# Designing a minibinder against PTS sugar transporter subunit IIB

The target is bacterial PTS sugar transporter subunit IIB.

Target sequence: MKNILLLCNGGMSTSLLVTKMKAYADSIGFECSIEAKPSAFVSKKKPEVDVILIGPQIRHQLKSIKLSVDPIPVEAIDMVAYGMMDGKKVIERVIELTSS

Starting binder sequence: NEQQEEEERITKSDVKIYMDFLNELKDLVKNDKKASKLIKQVIKDFKKVARKSFSYIEKGKKMPLKEFHKLMEDFEEKNKKSMVKVFKAIENQ

Modelled complex:
Amino acid sequence: MKNILLLCNGGMSTSLLVTKMKAYADSIGFECSIEAKPSAFVSKKKPEVDVILIGPQIRHQLKSIKLSVDPIPVEAIDMVAYGMMDGKKVIERVIELTSS
Amino acid sequence: NEQQEEEERITKSDVKIYMDFLNELKDLVKNDKKASKLIKQVIKDFKKVARKSFSYIEKGKKMPLKEFHKLMEDFEEKNKKSMVKVFKAIENQ
Repeated sequence: MKNILLLCNGGMSTSLLVTKMKAYADSIGFECSIEAKPSAFVSKKKPEVDVILIGPQIRHQLKSIKLSVDPIPVEAIDMVAYGMMDGKKVIERVIELTSS
Repeated sequence: NEQQEEEERITKSDVKIYMDFLNELKDLVKNDKKASKLIKQVIKDFKKVARKSFSYIEKGKKMPLKEFHKLMEDFEEKNKKSMVKVFKAIENQ
């Protein structure tokens, strides 16, 4: 069971990307939970998650977010995957980040 | 919880978040004439999706997730090549 947190400045609570990520994860038997929150969510409290993905719009905050939540892995969502809502590509990257 | 899953719907915020993303892509390529033309057309096409979604919601109806996914799949297929070119332009800057 891997807990995935997505950060974006507009809130992604019901985004299409999350829906496609969950559908793909289910299809390959990858057990995960996915939540989307504004980036301010992590400045108040370190989350209890396995990986944090940030939307491409806030990619410039990557270093500061990494420092705030270390040692949780943090990565910006690939811009093409985000723009094309490619849930498969995003989940494949999560598996890589959480497999070590 | 099946009742909560059946009540899941696309909100105005979800549509506006993606529109803001496209506008940020437009800003990122503002000095590239070809990419700017492509992203402007992509934005024009997405505005049609946004107008349909907002009209549906403002009439007090829930747009089922399935209907929104259909609109987005059609939009994505139509604009796939343009989006790839815009992203390549951003990567090459």

Nothing here is measured: all structures and effects on binding are computed predictions.

## The surface around the target's Met79 and Gly83

What does p.Glu24Met do in the binder's first helix?

It is predicted to boost binding greatly. Glu24 only grazes the target's Gln57, whereas Met24 rests against the target's Pro56 and Met79. A flexible, nonpolar chain probably suits this hydrophobic patch better than a carboxylate. This candidate becomes the working design.

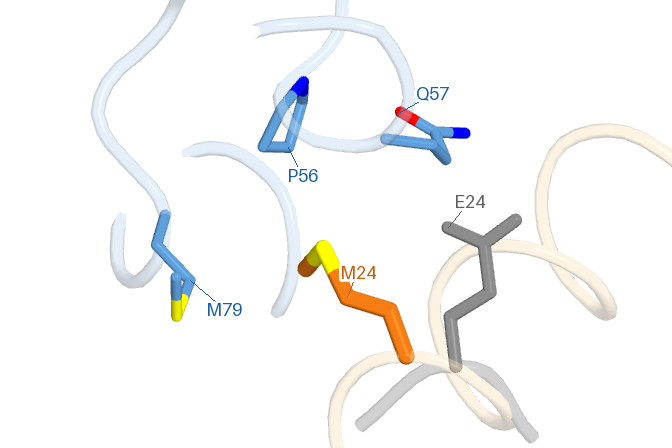
The substitution p.Glu24Met beside target Pro56, Gln57 and Met79, with the old side chain gray, the new one orange and target residues blue. The close-ups each come from a single predicted structure, whose polar contacts are dashed; the description keeps to bonds found in a majority of the models.

How do p.His69Ile and p.Phe87Trp, both in the third helix, compare with the working design?

The modelled interface deteriorates sharply, and neither is kept. His69 had contacted the target's Leu16 and Thr19, and Phe87 its Met79, Val80 and Met84. Tryptophan may be too bulky here, but the candidate cannot be placed reliably, and either substitution could be responsible.

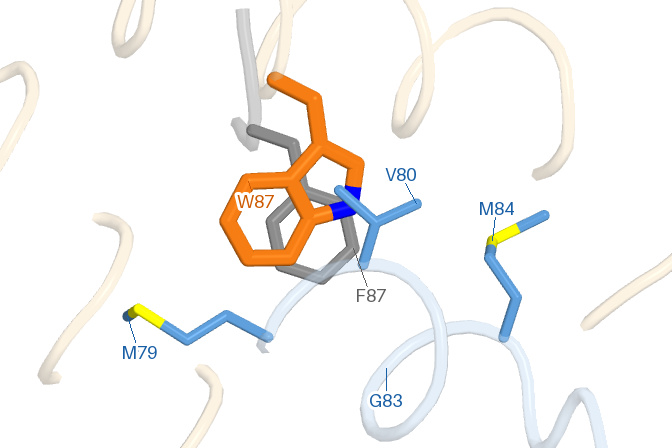
The substitution p.Phe87Trp near target Met79, Val80, Gly83 and Met84.

What follows from p.Tyr18Asn in the first helix?

The candidate is predicted to bind far more weakly and is set aside. Tyr18 hydrogen-bonds to the backbone of the target's Gly83 and leans on its Met85. With asparagine, no dependable binding arrangement emerges, perhaps because it lacks both the reach and the ring.

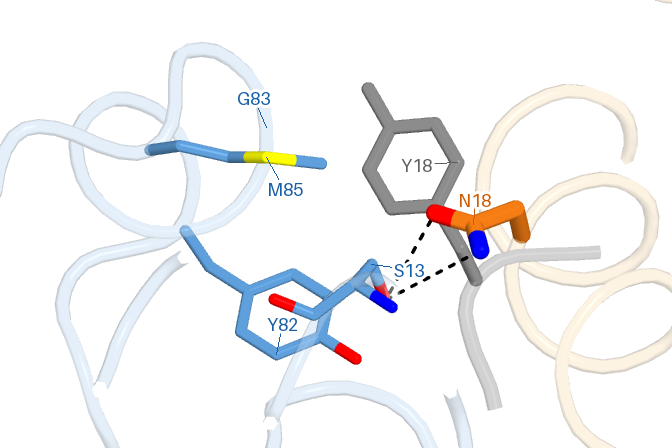
The substitution p.Tyr18Asn with target Tyr82, Gly83 and Met85.

What if p.Tyr18Phe, p.Asp20Thr and p.Phe21Gln in the first helix accompany p.Met72Val in the third?

Together they are predicted to destabilize the complex severely, so the working design stands. There, Phe21 nestles among the target's Pro56, Gln57, Met79, Tyr82 and Gly83, Met72 meets its Leu16, and Asp20 skims its Asn9 and Gln57. The new contacts are uncertain. Losing the Tyr18 hydroxyl or the Phe21 ring could matter, but neither change is isolated.

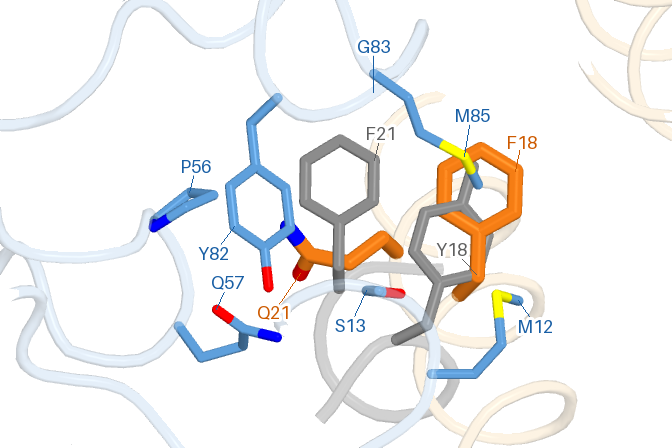
The substitutions p.Phe21Gln and p.Tyr18Phe among target Pro56, Tyr82, Gly83 and Met85.

## Contacts along the binder's first and third helices

How does the binder respond to p.Asp14Glu, p.Asp20Pro and p.Leu25Phe in the first helix, plus p.Glu76Ala in the third?

The modelled interaction gets much weaker, and the set is dropped. Where Asp14 made only glancing contact, Glu14 hydrogen-bonds to the target's Thr14 and Ser15, and Phe25, like leucine, meets its Met79. However, Ala76 touches the target's Met84 and gives up a salt bridge to its Lys20. Pro20 has no lasting contact, and the binder's Ile17, Phe21 and Met24 lose interactions with the target's Gln57, Met79 and Pro56, respectively. Proline, which lacks a backbone NH, may distort the helix.

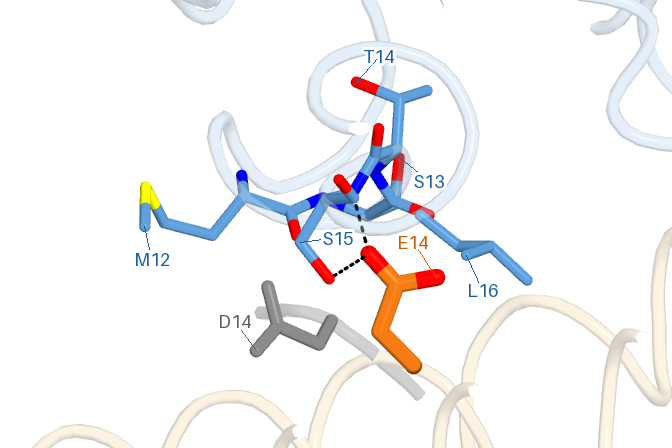
The substitution p.Asp14Glu alongside target Ser13, Thr14 and Ser15.

What comes of combining p.Asp20Leu, p.Phe21His, p.His69Arg and p.Glu76Thr across both helices?

This combination is predicted to diminish binding greatly and is not retained. It puts a smaller, polar ring where Phe21 met the target's Pro56 and Met79, replaces a residue lying against its Leu16, and removes the charge paired with its Lys20. With no trustworthy structure, the cause stays open.

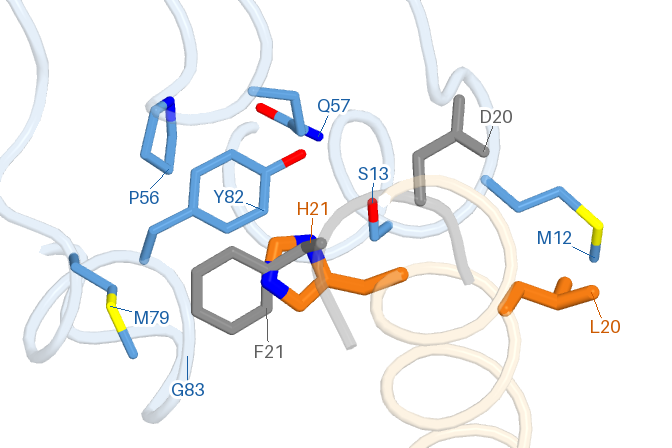
The substitutions p.Phe21His and p.Asp20Leu near target Pro56, Gln57, Met79 and Tyr82.

Where does p.Met24Ser lead when joined by p.Met72Ile, p.Lys80Phe and p.Val84Phe in the third helix?

The modelled interface deteriorates badly, leaving the working design in place. Beforehand, Met24 covered the target's Pro56 and Met79, Met72 its Leu16 and Lys80 its Met84, while the binder's Val84 had no consistent partner. Small, polar serine plausibly forfeits the methionine's packing, though this candidate's placement is unresolved and the other substitutions may contribute.

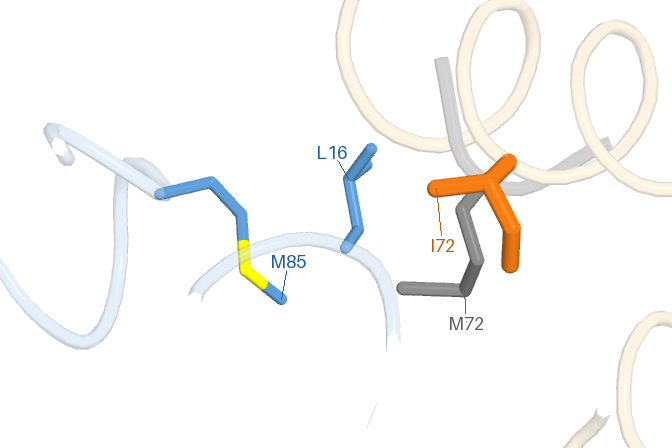
The substitution p.Met72Ile, overlaid on the earlier design's pose, with target Leu16 and Met85.

What is the effect of p.Phe21Thr alone?

Binding is predicted to diminish drastically, so Phe21 stays. The candidate has no convincing position on the target. Short, branched threonine probably cannot fill the space that the ring occupies between the target's Pro56, Met79 and Tyr82.

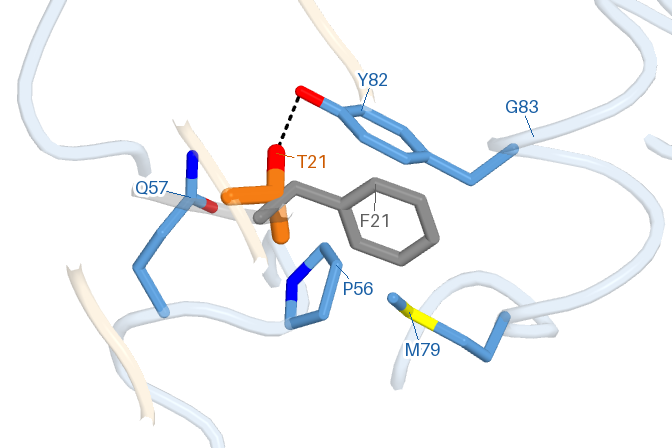
The substitution p.Phe21Thr amid target Pro56, Gln57, Met79, Tyr82 and Gly83.

How do p.Glu73Trp and p.Glu76Leu fare in the third helix?

The modelled interaction gets much stronger, and both enter the working design. Glu73 had no regular contact, but Trp73 lies against the target's Lys20. Leu76 surrenders the salt bridge to that lysine, keeps contact with the target's Met85 and adds its Met84. Elsewhere, the binder's Ser13 and Asp14 gain hydrogen bonds to the target's Met12 and Ser15, respectively. These gains may outweigh the lost charge pair, but neither substitution earns sole credit.

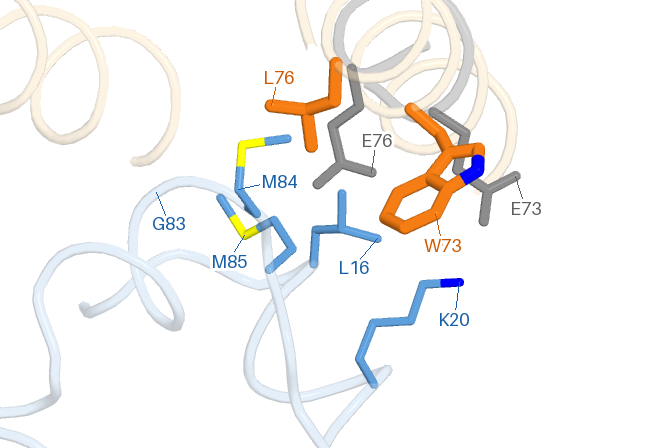
The substitutions p.Glu76Leu and p.Glu73Trp beside target Lys20, Met84 and Met85.

## The target's Cys8 to Lys20 stretch and Gln57

What happens with p.Ile17Glu in the first helix?

Predicted binding is essentially unchanged, and the working design keeps isoleucine. Glu17 exchanges packing against the target's Cys8, Gly11 and Ser13 for a hydrogen bond to its Gly10 backbone, apparently an even trade. The binder's backbone bond to the target's Gln57 persists.

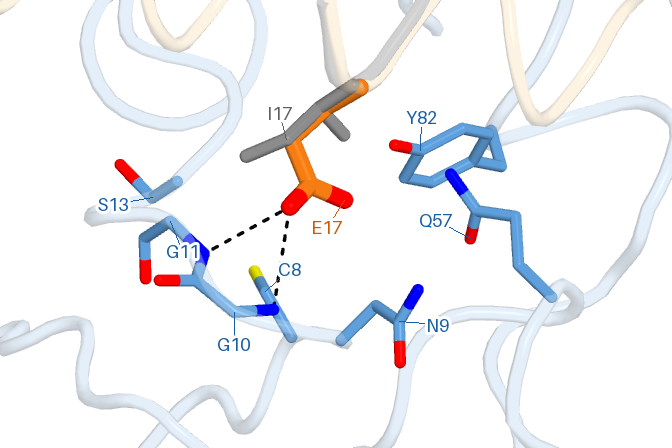
The substitution p.Ile17Glu with target Cys8, Gly10, Gly11, Ser13 and Gln57.

What do p.Asp14Gly, p.Tyr18Glu, p.Phe21Val and p.Lys80Met do together?

They are predicted to destabilize the complex greatly and are discarded. Gone are the Asp14 side chain bonded to the target's Ser15 and the rings around its Gly83. Whether Met80 would keep lysine's contact with the target's Met84 is unclear, as no reliable arrangement is found. The result agrees with the single substitutions at binder positions 18 and 21.

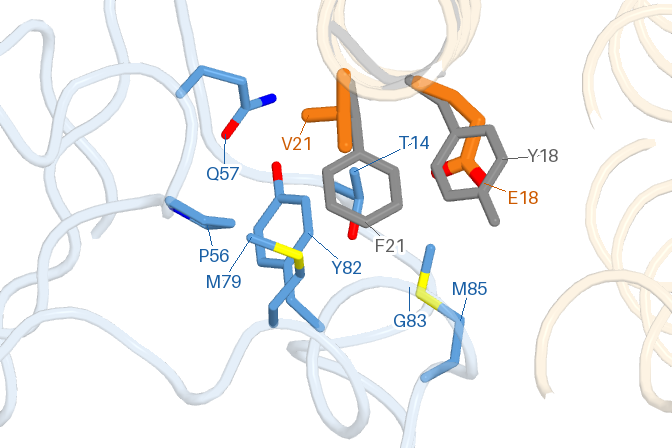
The substitutions p.Phe21Val and p.Tyr18Glu, superimposed on the earlier design's pose, near target Pro56, Tyr82, Gly83 and Met85.

How does p.Asp20Glu affect the first helix's fit?

The modelled interaction stays about the same, and the substitution is not adopted. Asp20 brushes the target's Gln57, and Glu20 brushes its Asn9 as well. Lengthening this peripheral acid seems to matter little.

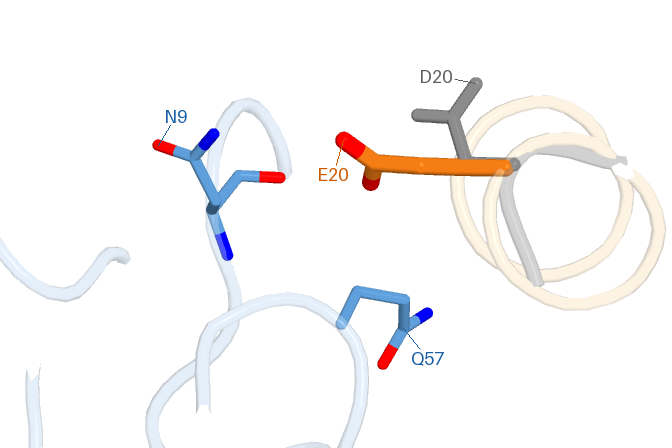
The substitution p.Asp20Glu beside target Asn9 and Gln57.

What results from p.Ser13Ala in the first helix with p.Glu67Ile, p.His69Tyr and p.Trp73Met in the third?

This candidate is predicted to bind much more weakly and is passed over. Tyr69 still meets the target's Ser15 and Leu16 and adds a hydrogen bond to its Thr19. But Ala13 loses serine's bond to the target's Met12 backbone, Met73 scarcely reaches its Lys20, and Asp14 releases its Thr14 and Ser15. Binder position 67 remains unengaged. The lost polar contacts may outweigh tyrosine's additions.

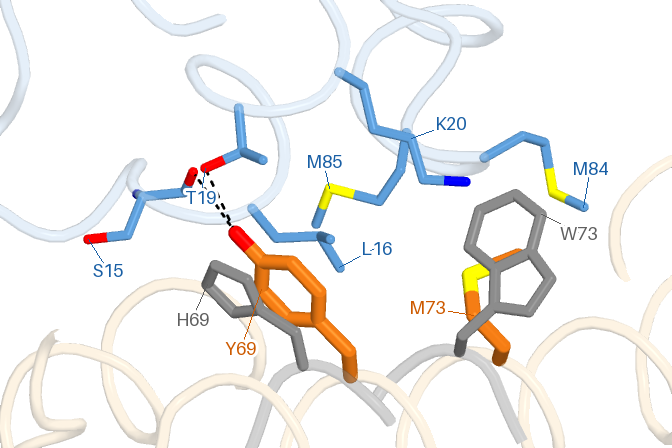
The substitutions p.His69Tyr and p.Trp73Met near target Ser15, Leu16, Thr19 and Lys20.

How does p.Ile17Glu behave alongside p.Met83Leu in the third helix?

The modelled interface deteriorates, so the pair is left out. Glu17 retains contact with the target's Cys8 and Gln57, and Leu83, like methionine, touches its Met84. The binder's Ser13 and Asp14, however, lose bonds to the target's backbone. Since p.Ile17Glu alone is neutral, suspicion falls on leucine or the pairing, though the contacts at binder position 83 offer no explanation.

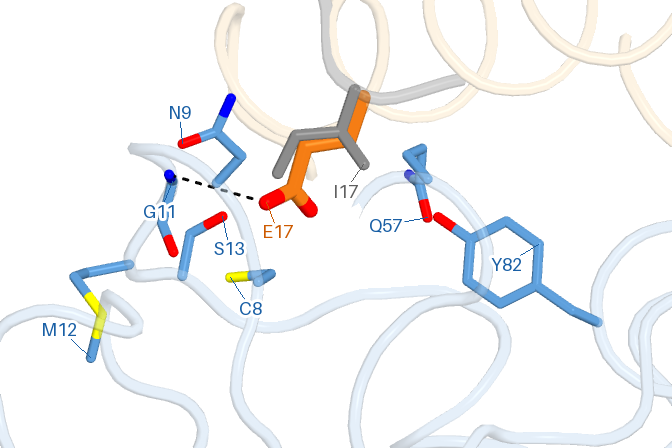
The substitution p.Ile17Glu among target Cys8, Gly11, Met12 and Gln57.

What about p.His69Trp with p.Phe87Ile in the third helix?

They are predicted to diminish binding, and neither carries forward. Trp69 spans the target's Leu16, Lys20 and Met85 but lacks histidine's hydrogen bond to its Ser15. Ile87 keeps the target's Met79 and Val80 but misses its Met84. Although the binder's Phe68 gains contact with the target's Leu16, binder Ser13 and Asp14 again lose bonds to the target's backbone. Extra packing apparently fails to compensate.

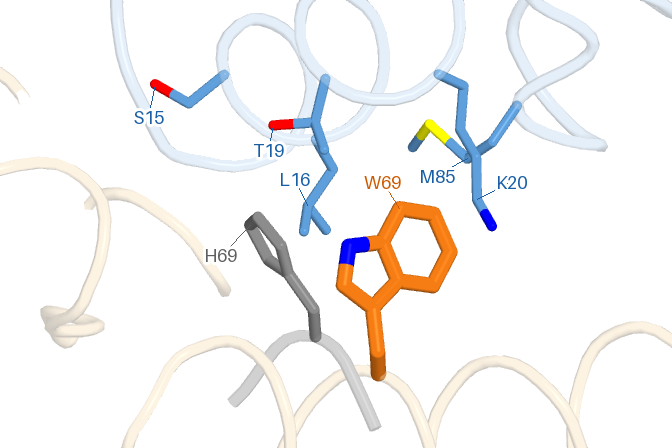
The substitution p.His69Trp with target Ser15, Leu16, Lys20 and Met85.

How does a candidate with p.Glu6Arg, p.Ile17Glu and p.Asp20Glu in the first helix and p.Trp73Glu in the third compare?

It is predicted to bind more tightly and becomes the working design. Binder position 6 has no stable target contact either way. Glu17 keeps the target's Cys8 and Gln57, Glu20 remains peripheral, and Glu73 merely grazes the target's Leu16 and Lys20. Meanwhile, the binder's Leu65 gains packing against the target's Ser15, and His69 a hydrogen bond to the target's Leu16 backbone. These indirect gains may explain the result, but no single substitution can be credited.

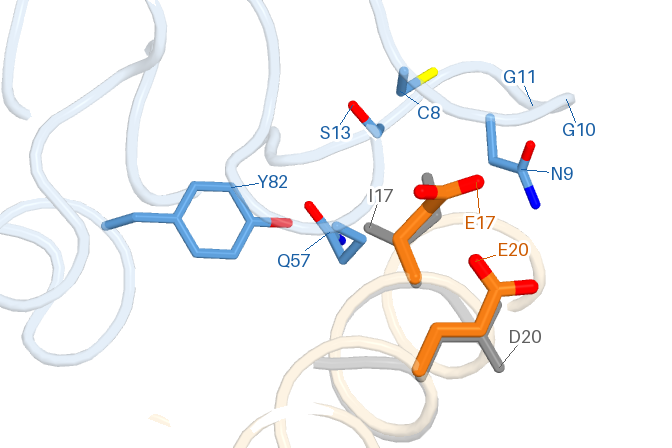
The substitutions p.Ile17Glu and p.Asp20Glu beside target Cys8, Asn9 and Gln57.

What do p.Asp14Gln and p.Glu17Tyr bring to the first helix?

The modelled interaction gets weaker, and both are rejected. Gln14 bonds to the target's Leu16 backbone instead of its Ser15, while Tyr17 shifts packing from the target's Cys8 to its Asn9 and Gly10. The binder's Ile10 picks up the target's Met12, but binder Leu65 and His69 lose hold of target Ser15. Disruption around that serine is a plausible cause.

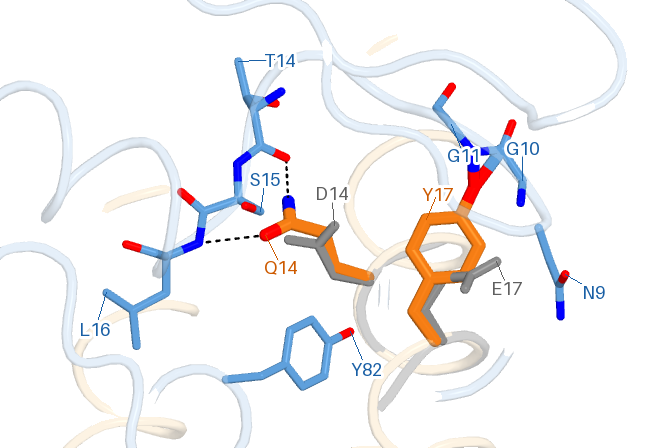
The substitutions p.Glu17Tyr and p.Asp14Gln near target Asn9, Gly10, Ser15 and Leu16.

## The whole interface

The best design overall carries p.Glu6Arg, p.Ile17Glu, p.Asp20Glu, p.Glu24Met and p.Glu76Leu, with position 73 back at glutamate. It is predicted to bind far more tightly than the starting binder.

Final binder sequence: NEQQEREERITKSDVKEYMEFLNMLKDLVKNDKKASKLIKQVIKDFKKVARKSFSYIEKGKKMPLKEFHKLMEDFLEKNKKSMVKVFKAIENQ

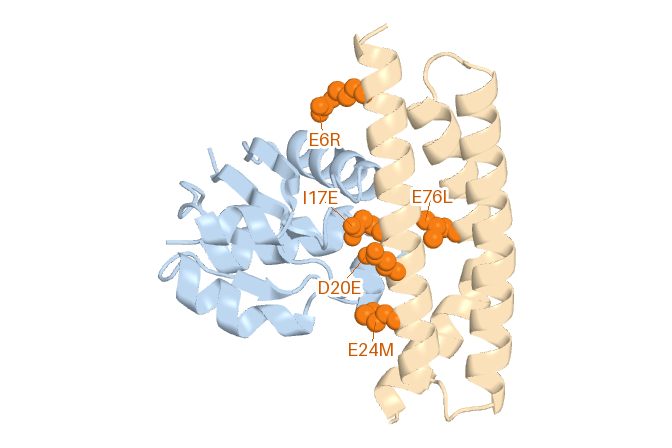
The final complex, with the target pale blue, the binder pale orange and side chains that differ from the start as orange spheres.

The predictions favor hydrophobic cover over the target's Pro56 and its Met79 to Met85 stretch. The clearest evidence supports the binder's Tyr18, with its ring and hydrogen bond, an aromatic Phe21 and a nonpolar Met24. Leu76, Met83 and Phe87 extend that cover, although their support comes only from combined substitutions.

Around the target's Met12 to Leu16, the predictions favor well-placed hydrogen-bonding side chains: the binder's Ser13, Asp14 and His69. Binder positions 17 and 20 tolerate glutamate, and position 73 need not be tryptophan. The modelling argues against small or polar replacements for the rings at 18 and 21 and, less directly, against proline within the first helix or added bulk that costs hydrogen bonds to the target's Ser15.